The binder covers an exposed β-strand and the neighbouring, largely hydrophobic helical surface of a DUF3887 domain-containing protein from Flavobacterium. It is a 74-residue minibinder whose first strand pairs with the target's strand, while its second and third strands face the helices. All structures here are computed rather than measured, as is every verdict on whether a replacement strengthens, weakens or preserves binding.

Target sequence: MSFMIFACNSTTKEVNDSDDVEKAKELTTSFYTNVKNKNYNNLISILNPDLNSNNLKKLFHSKDSMFGNIEKYDIKDIQTTKITNNGKEKTDIIVEVKTFYKNYTFNENLNFSIDSLNNTILEGYHFKTVHPDNYGFSK

Starting design, the first running best: MIIESATIKPLPFGGKEYIFVLLYGRDDDGERYYDFLVFNKKGKLVAANEDENIKFKTKEEAKEYAKKLLEEQQ

Predicted structure:
Amino acid sequence: MSFMIFACNSTTKEVNDSDDVEKAKELTTSFYTNVKNKNYNNLISILNPDLNSNNLKKLFHSKDSMFGNIEKYDIKDIQTTKITNNGKEKTDIIVEVKTFYKNYTFNENLNFSIDSLNNTILEGYHFKTVHPDNYGFSK
Amino acid sequence: MIIESATIKPLPFGGKEYIFVLLYGRDDDGERYYDFLVFNKKGKLVAANEDENIKFKTKEEAKEYAKKLLEEQQ
Repeated sequence: MSFMIFACNSTTKEVNDSDDVEKAKELTTSFYTNVKNKNYNNLISILNPDLNSNNLKKLFHSKDSMFGNIEKYDIKDIQTTKITNNGKEKTDIIVEVKTFYKNYTFNENLNFSIDSLNNTILEGYHFKTVHPDNYGFSK
Repeated sequence: MIIESATIKPLPFGGKEYIFVLLYGRDDDGERYYDFLVFNKKGKLVAANEDENIKFKTKEEAKEYAKKLLEEQQ
């Protein structure tokens, strides 16, 4: 007869822990520094470290060619959720940003995750024109 | 398409990881629809909608079509 020796284990959830919010600000600053400096390889590697894609770089190039250089960004919201399960942490970060180009504005969303080994992955990047009826760009 | 928004995210499928690009925008008549691009791990474009008669009304339709194309390549 097997005896189940695994106990129910501790799981904690921390929302908007101050260290996590500061980390979110750091990740966001790094992301938009790479956008401003046109370091697209760095942006793409956060999505997948093994990825090298000229076609993805062309998408970022097309956005920048259409709208020019990013001039500033404003963080509008940060939501962090850290789940610790038996001592192993995972942190999910959602950042909402408004970005300003010379002639146009975007609402953007960054999703990061940080695993228990402190590896950061960009889980998603979304941008949307503020006034879609006035402008867009062709691919 | 005149692109109004885009989403770029990993897409796990069939034991592999892809990069999924979801596009949303309008045609010359102002009709809004979704489109997509799928890149493999090496950055090659491996799926796109080549049927000009298909305009996806929801992101779920576009994503399911993309997965169908990826499945057909296995």

## Design 1: I2K

I2K gives a far poorer predicted binder. Binder Ile2, at the start of the first strand, rests against target Gly136. With lysine the binder cannot be placed reliably, perhaps because a charged side chain suits this small nonpolar contact badly.

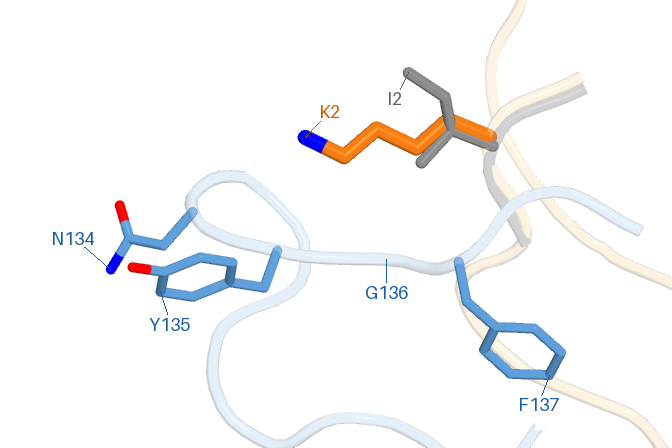
I2K overlaid on the earlier pose, with the old side chain gray, the new one orange, and target residues including Gly136 and Phe137 blue. Throughout, dashed lines are the polar contacts of just the one model drawn; the text follows the consensus of the predictions, so the two can differ.

## Design 2: F39Q

With F39Q, predicted affinity decreases sharply. Binder Phe39, in the third strand, lies against target helix residues Asn55 and Leu56. The glutamine design has no dependable docking, suggesting that this patch needs a hydrophobic partner of the right shape.

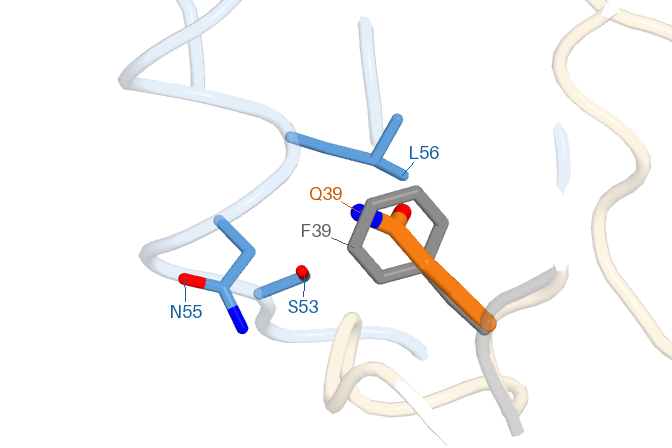
F39Q on the earlier pose, with target Ser53, Asn55 and Leu56.

## Design 3: K41F

K41F is predicted to be very harmful. Binder loop residue Lys41 only grazes target Asn48, Asp50, Leu51 and Asn52. Phenylalanine may be ill suited to this mostly polar rim, but the resulting complex is too uncertain to show why.

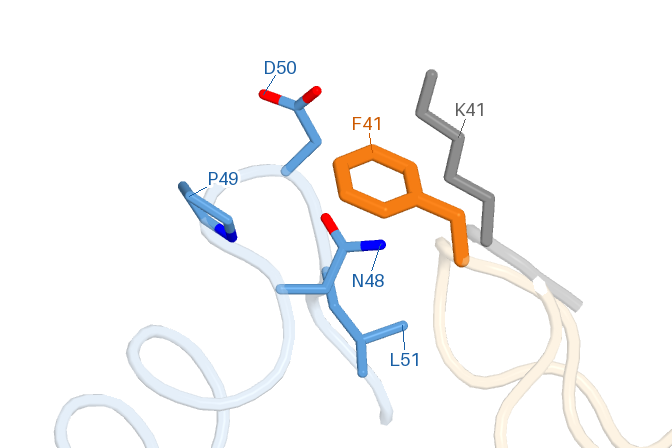
K41F on the earlier pose, beside target Asn48, Asp50 and Leu51.

## Design 4: A6R

A6R makes a much poorer predicted binder, so the start remains the running best. Binder Ala6, midway along the first strand, hydrogen-bonds through its backbone to target His126 and Phe127 and nestles against the latter. Arginine leaves the binding mode unresolved, plausibly because it is too long and charged for this site.

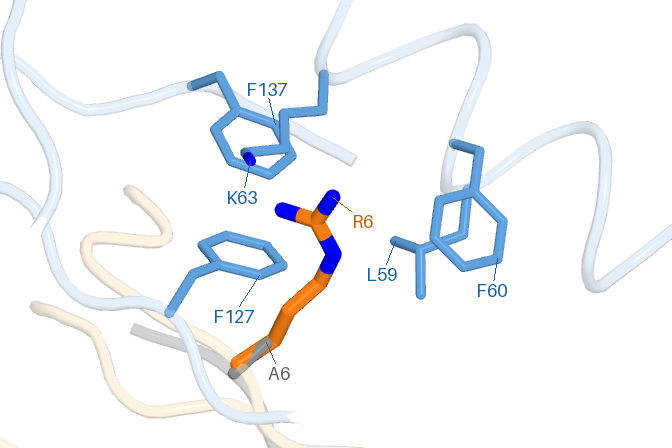
A6R on the earlier pose, among target Leu59, Phe60 and Phe127.

## Design 5: S5E+E17T

Predicted affinity increases with S5E+E17T, which becomes the running best. In the binder's first strand, Ser5 contacts target Lys128; Glu5 keeps that contact and also lies against target His126, hydrogen-bonding to it. In the second strand, Glu17 brushes target Asn48, whereas Thr17 has no persistent partner. The new hydrogen bond is a plausible source of the gain, though neither replacement is tested alone.

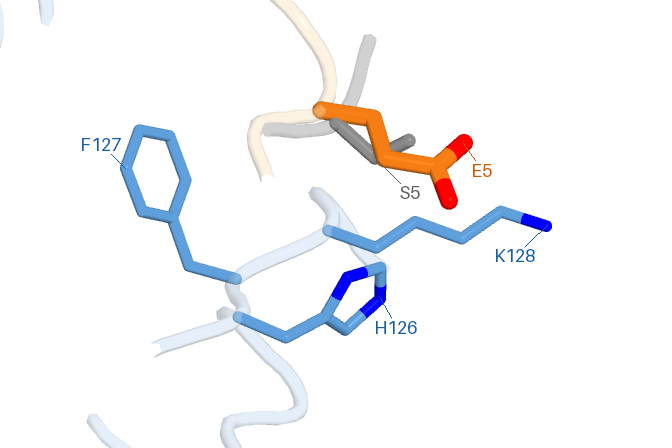
S5E with target His126, Phe127 and Lys128.

## Design 6: A6I+R26L

A6I+R26L is predicted to be strongly harmful. Binder Arg26, in the second strand, has no lasting target contact in the running best, while Ala6 sits against target Phe127. No reliable complex emerges. Branched isoleucine may crowd the paired strands, but a cost from R26L cannot be excluded.

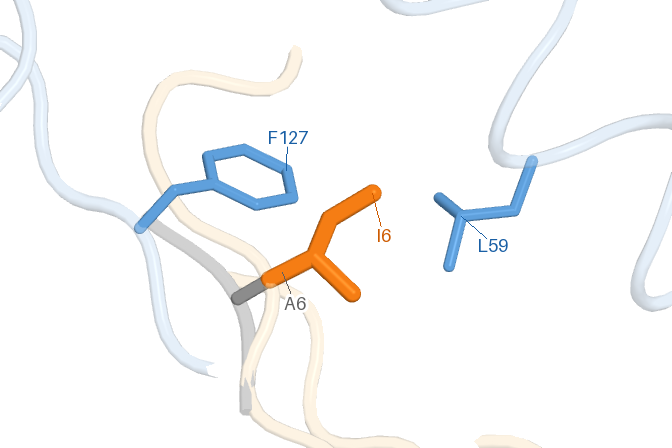
A6I on the earlier pose, with target Leu59 and Phe127.

## Design 7: K9R+L23R

K9R+L23R is a better predicted binder, and both replacements carry forward. In the binder's first strand, Arg9 skims target Glu123 and Gly124 as lysine does, and also reaches Asn111. Second-strand position 23 stays in slight contact with target Leu59. Elsewhere, binder Ile8 gains contact with target Phe60, while binder Ala6 and Thr7 lose hydrogen bonds to target His126. These mixed shifts do not clearly explain the gain.

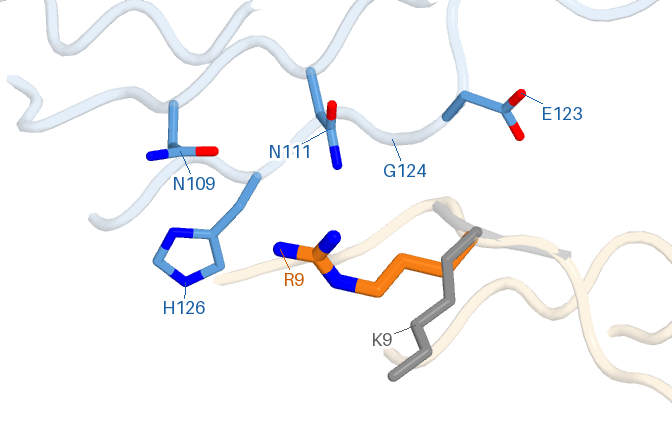
K9R near target Asn111, Glu123 and Gly124.

## Design 8: L37Q

Predicted affinity decreases greatly with L37Q. Binder Leu37, in the third strand, has no stable target contact, yet the variant's placement is uncertain. Contacts do not explain this; the leucine may support the binder's own fold.

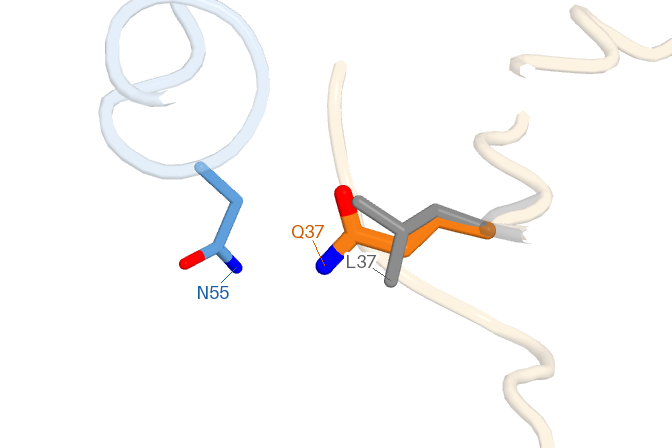
L37Q on the earlier pose, near target Asn55.

## Design 9: I2K+A6K

I2K+A6K yields a far poorer predicted binder. Binder Ile2 now only brushes target Met66, and Ala6 still pairs with and leans on target Phe127. The lysines give no trustworthy arrangement. Since I2K alone is already predicted to be harmful in the starting design, the share due to A6K is unknown.

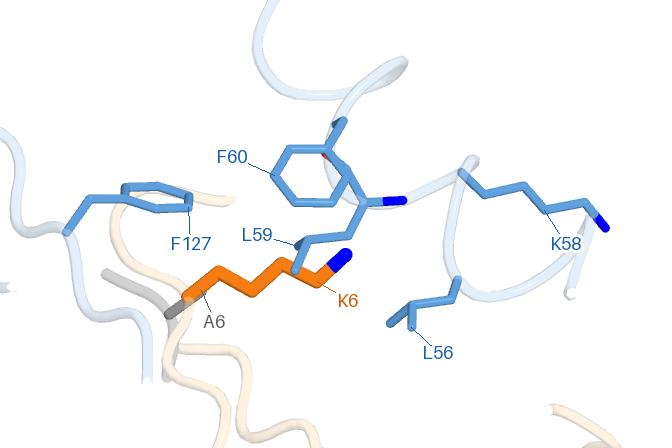
A6K on the earlier pose, among target Leu56, Leu59 and Phe127.

## Design 10: E5R+T7S

E5R+T7S is predicted to be very harmful. Binder Glu5 engages target His126 and Lys128, while Thr7, on the same strand, lightly meets target Tyr125 and His126. The new contacts cannot be established. Repulsion between Arg5 and target Lys128 is plausible, and serine also favors strands less than threonine does.

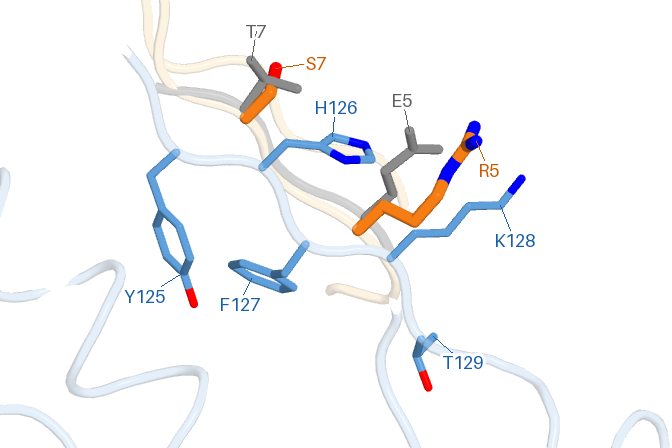
E5R+T7S on the earlier pose, opposite target Tyr125, His126 and Lys128.

## Design 11: E4L

E4L causes a large decrease in predicted affinity. Binder Glu4, in the first strand, shares a backbone hydrogen bond with target Thr129. Leucine could in principle keep that bond, so the contacts do not explain why the design fails to dock convincingly.

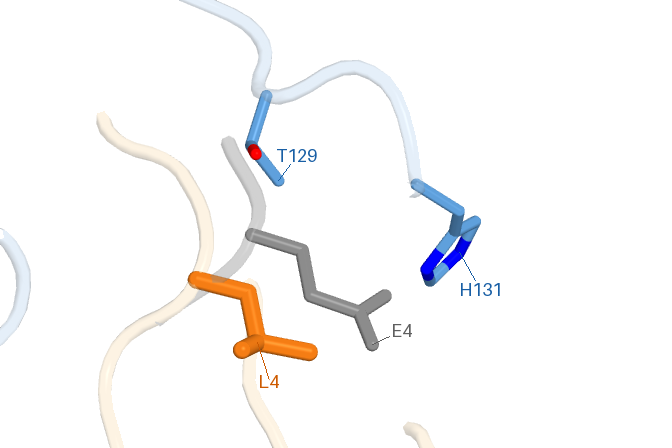
E4L on the earlier pose, with target Thr129 and His131.

## Design 12: P10G

P10G is a much poorer predicted binder. Binder Pro10, late in the first strand, rests against target Glu123. Glycine offers no side chain there and loosens the backbone, either of which might account for the undefined binding mode.

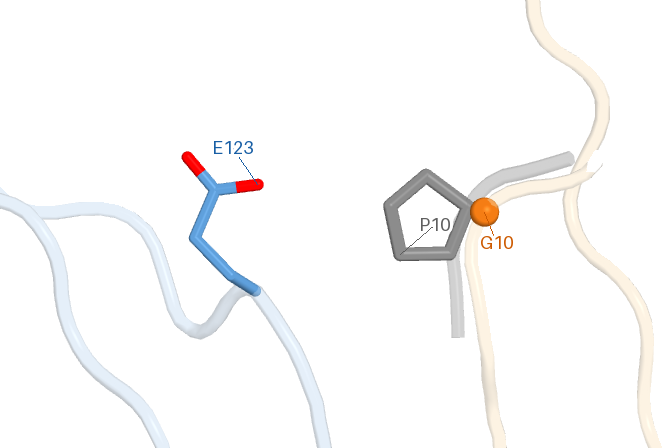
P10G on the earlier pose, beside target Glu123.

## Design 13: P10R

P10R is predicted to be helpful and joins the running best. Where proline simply touches target Glu123, binder Arg10 adds both a salt bridge and a backbone hydrogen bond with it. It also lies along target Ile121 and hydrogen-bonds to the backbone of target Leu47. Arginine has the backbone NH that proline lacks, but so does glycine, so the long, positive side chain probably matters.

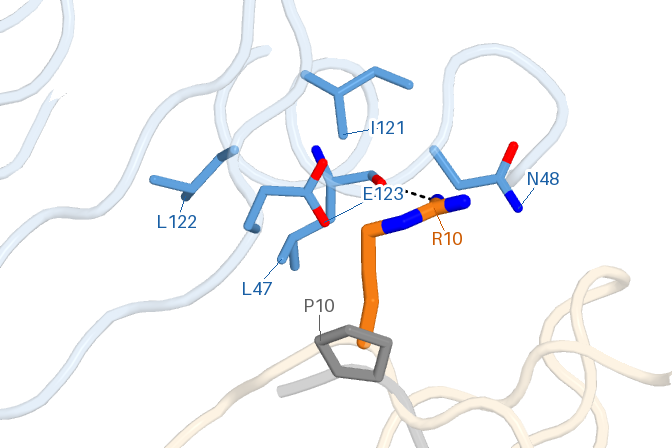
P10R among target Leu47, Ile121 and Glu123.

## Design 14: I19P+F39W

With I19P+F39W, predicted affinity decreases steeply. Binder Ile19, in the second strand, contacts target Leu51, and binder Phe39 covers target Asn55, Leu56 and Leu59. The variant finds no convincing position. Proline may break the strand, tryptophan may be too bulky, or both.

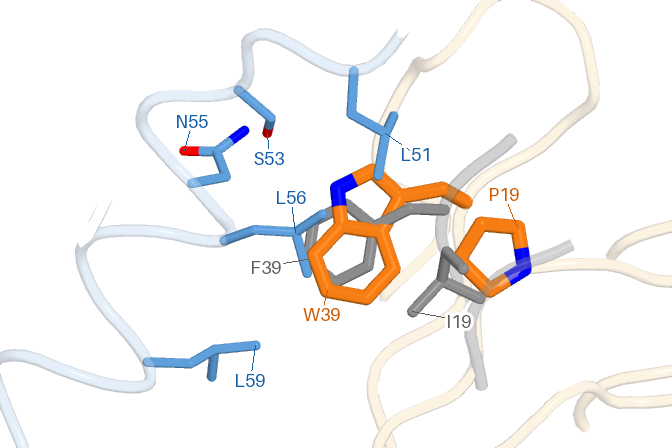
I19P+F39W on the earlier pose, with target Leu51, Asn55, Leu56 and Leu59.

## Design 15: Y34W

Y34W gives a better predicted binder and is kept. Neither tyrosine nor tryptophan at this third-strand position holds a contact with the target. Target Leu59 gains contact with binder Ile8 and loses it with binder Phe39, so the benefit may be indirect, through a small shift in how the sheet sits.

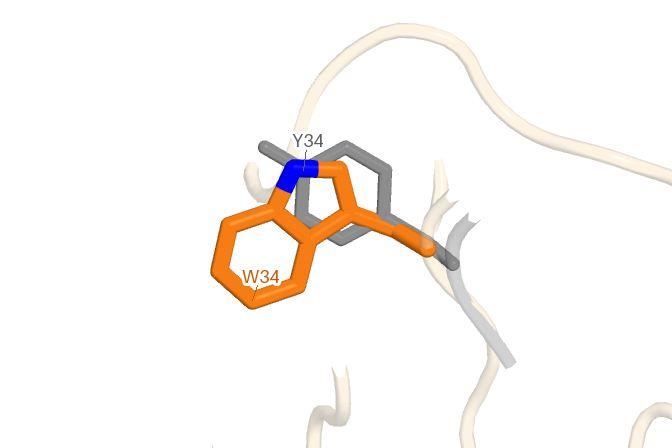
Y34W, with no target residue close enough to be drawn.

## Design 16: I3F+A6L

I3F+A6L is predicted to be harmful. In the binder's first strand, Ile3 touches target Met66 and Phe127, but Phe3 keeps only Met66. Binder Leu6 retains the pairing and contact with target Phe127 and reaches Leu59, yet loses the hydrogen bond to His126. The larger side chains seem to fit less well, though their effects cannot be separated.

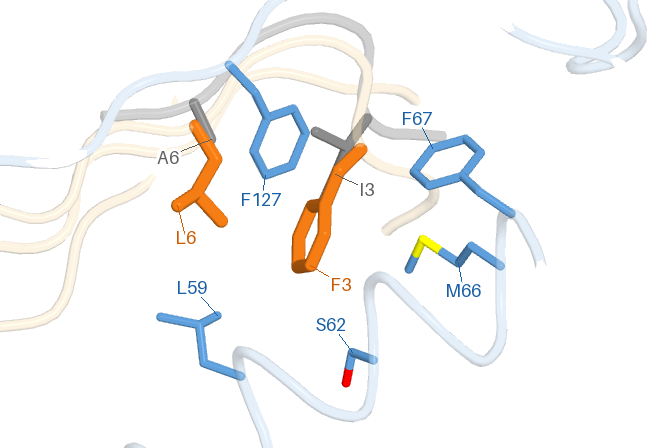
I3F+A6L with target Leu59, Met66 and Phe127.

## Design 17: E4Y+G43V

E4Y+G43V makes a far poorer predicted binder. Binder Tyr4 keeps the backbone bond to target Thr129 but leans on that residue instead of Pro132. In the binder loop, Val43 keeps glycine's backbone bond to target Ser53 and adds contacts with Asn48, Leu51, Ser53 and Leu56. Binder Lys41 also gains a salt bridge to target Asp50. These added contacts do not explain the loss; loop strain or the removal of Glu4 might.

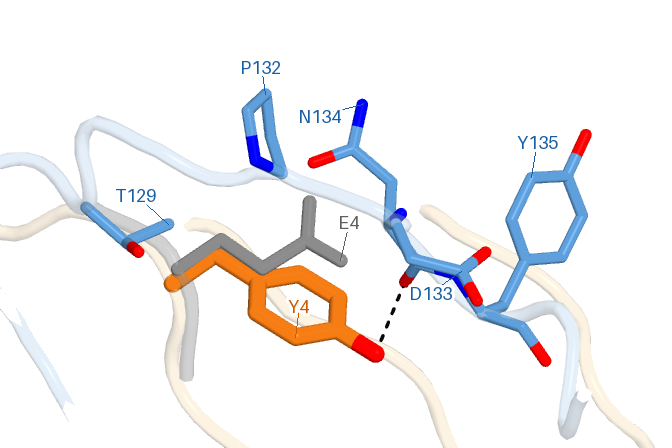
E4Y near target Thr129, Pro132 and Tyr135.

## Design 18: A6E

A6E is predicted to be strongly harmful. Binder Ala6 fits against target Phe127, with backbone bonds to it and His126, whereas glutamate gives no credible complex. Since arginine also fares badly, the site seems to resist bulk or charge of either sign.

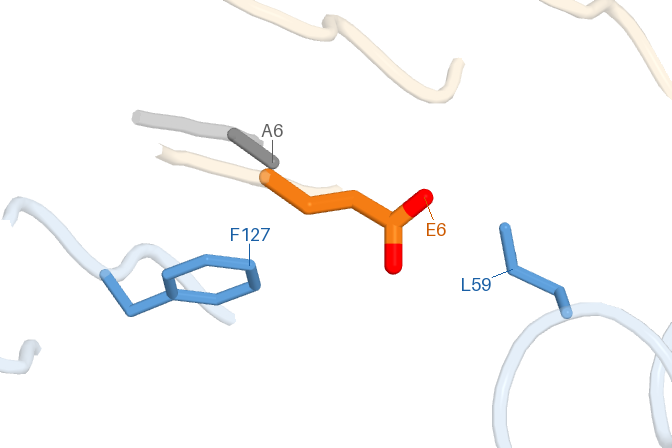
A6E on the earlier pose, with target Leu59 and Phe127.

## What this target wants

The overall best is design 15, carrying S5E+K9R+P10R+E17T+L23R+Y34W. It is a far better predicted binder than the start, and its interface is modelled with confidence.

Final sequence: MIIEEATIRRLPFGGKTYIFVLRYGRDDDGERYWDFLVFNKKGKLVAANEDENIKFKTKEEAKEYAKKLLEEQQ

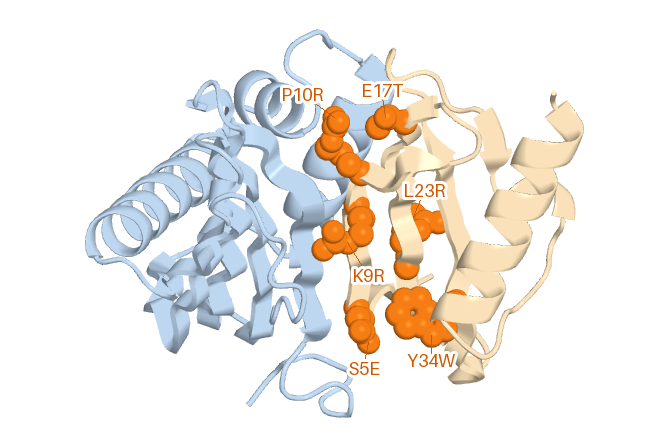
The whole final complex, with the target pale blue, the binder pale orange, and side chains that differ from the start as orange spheres.

The predictions favor a first strand whose backbone at positions 4, 6, 8 and 10 pairs with target Thr129, Phe127, Tyr125 and Glu123. Along it they favor glutamate at 4, glutamate at 5 beside target His126 and Lys128, a small alanine at 6, and arginine at 10 against target Glu123. Hydrophobic binder residues cover the helices: Ile3 meets target Met66, Ile8 meets Leu47, Leu59 and Phe60, Val21 meets Leu59, and Ile19 and Phe39 meet Leu56.

The predictions also favor Trp34 and Leu37 in the binder despite their lack of direct contacts, along with keeping Ile2, Lys41 and, less certainly, Gly43. They argue against charge, and probably bulk, at position 6, glycine at 10, and glutamine at 37 or 39. On the evidence of paired replacements only, they also disfavor a positive charge at 5 and proline at 19.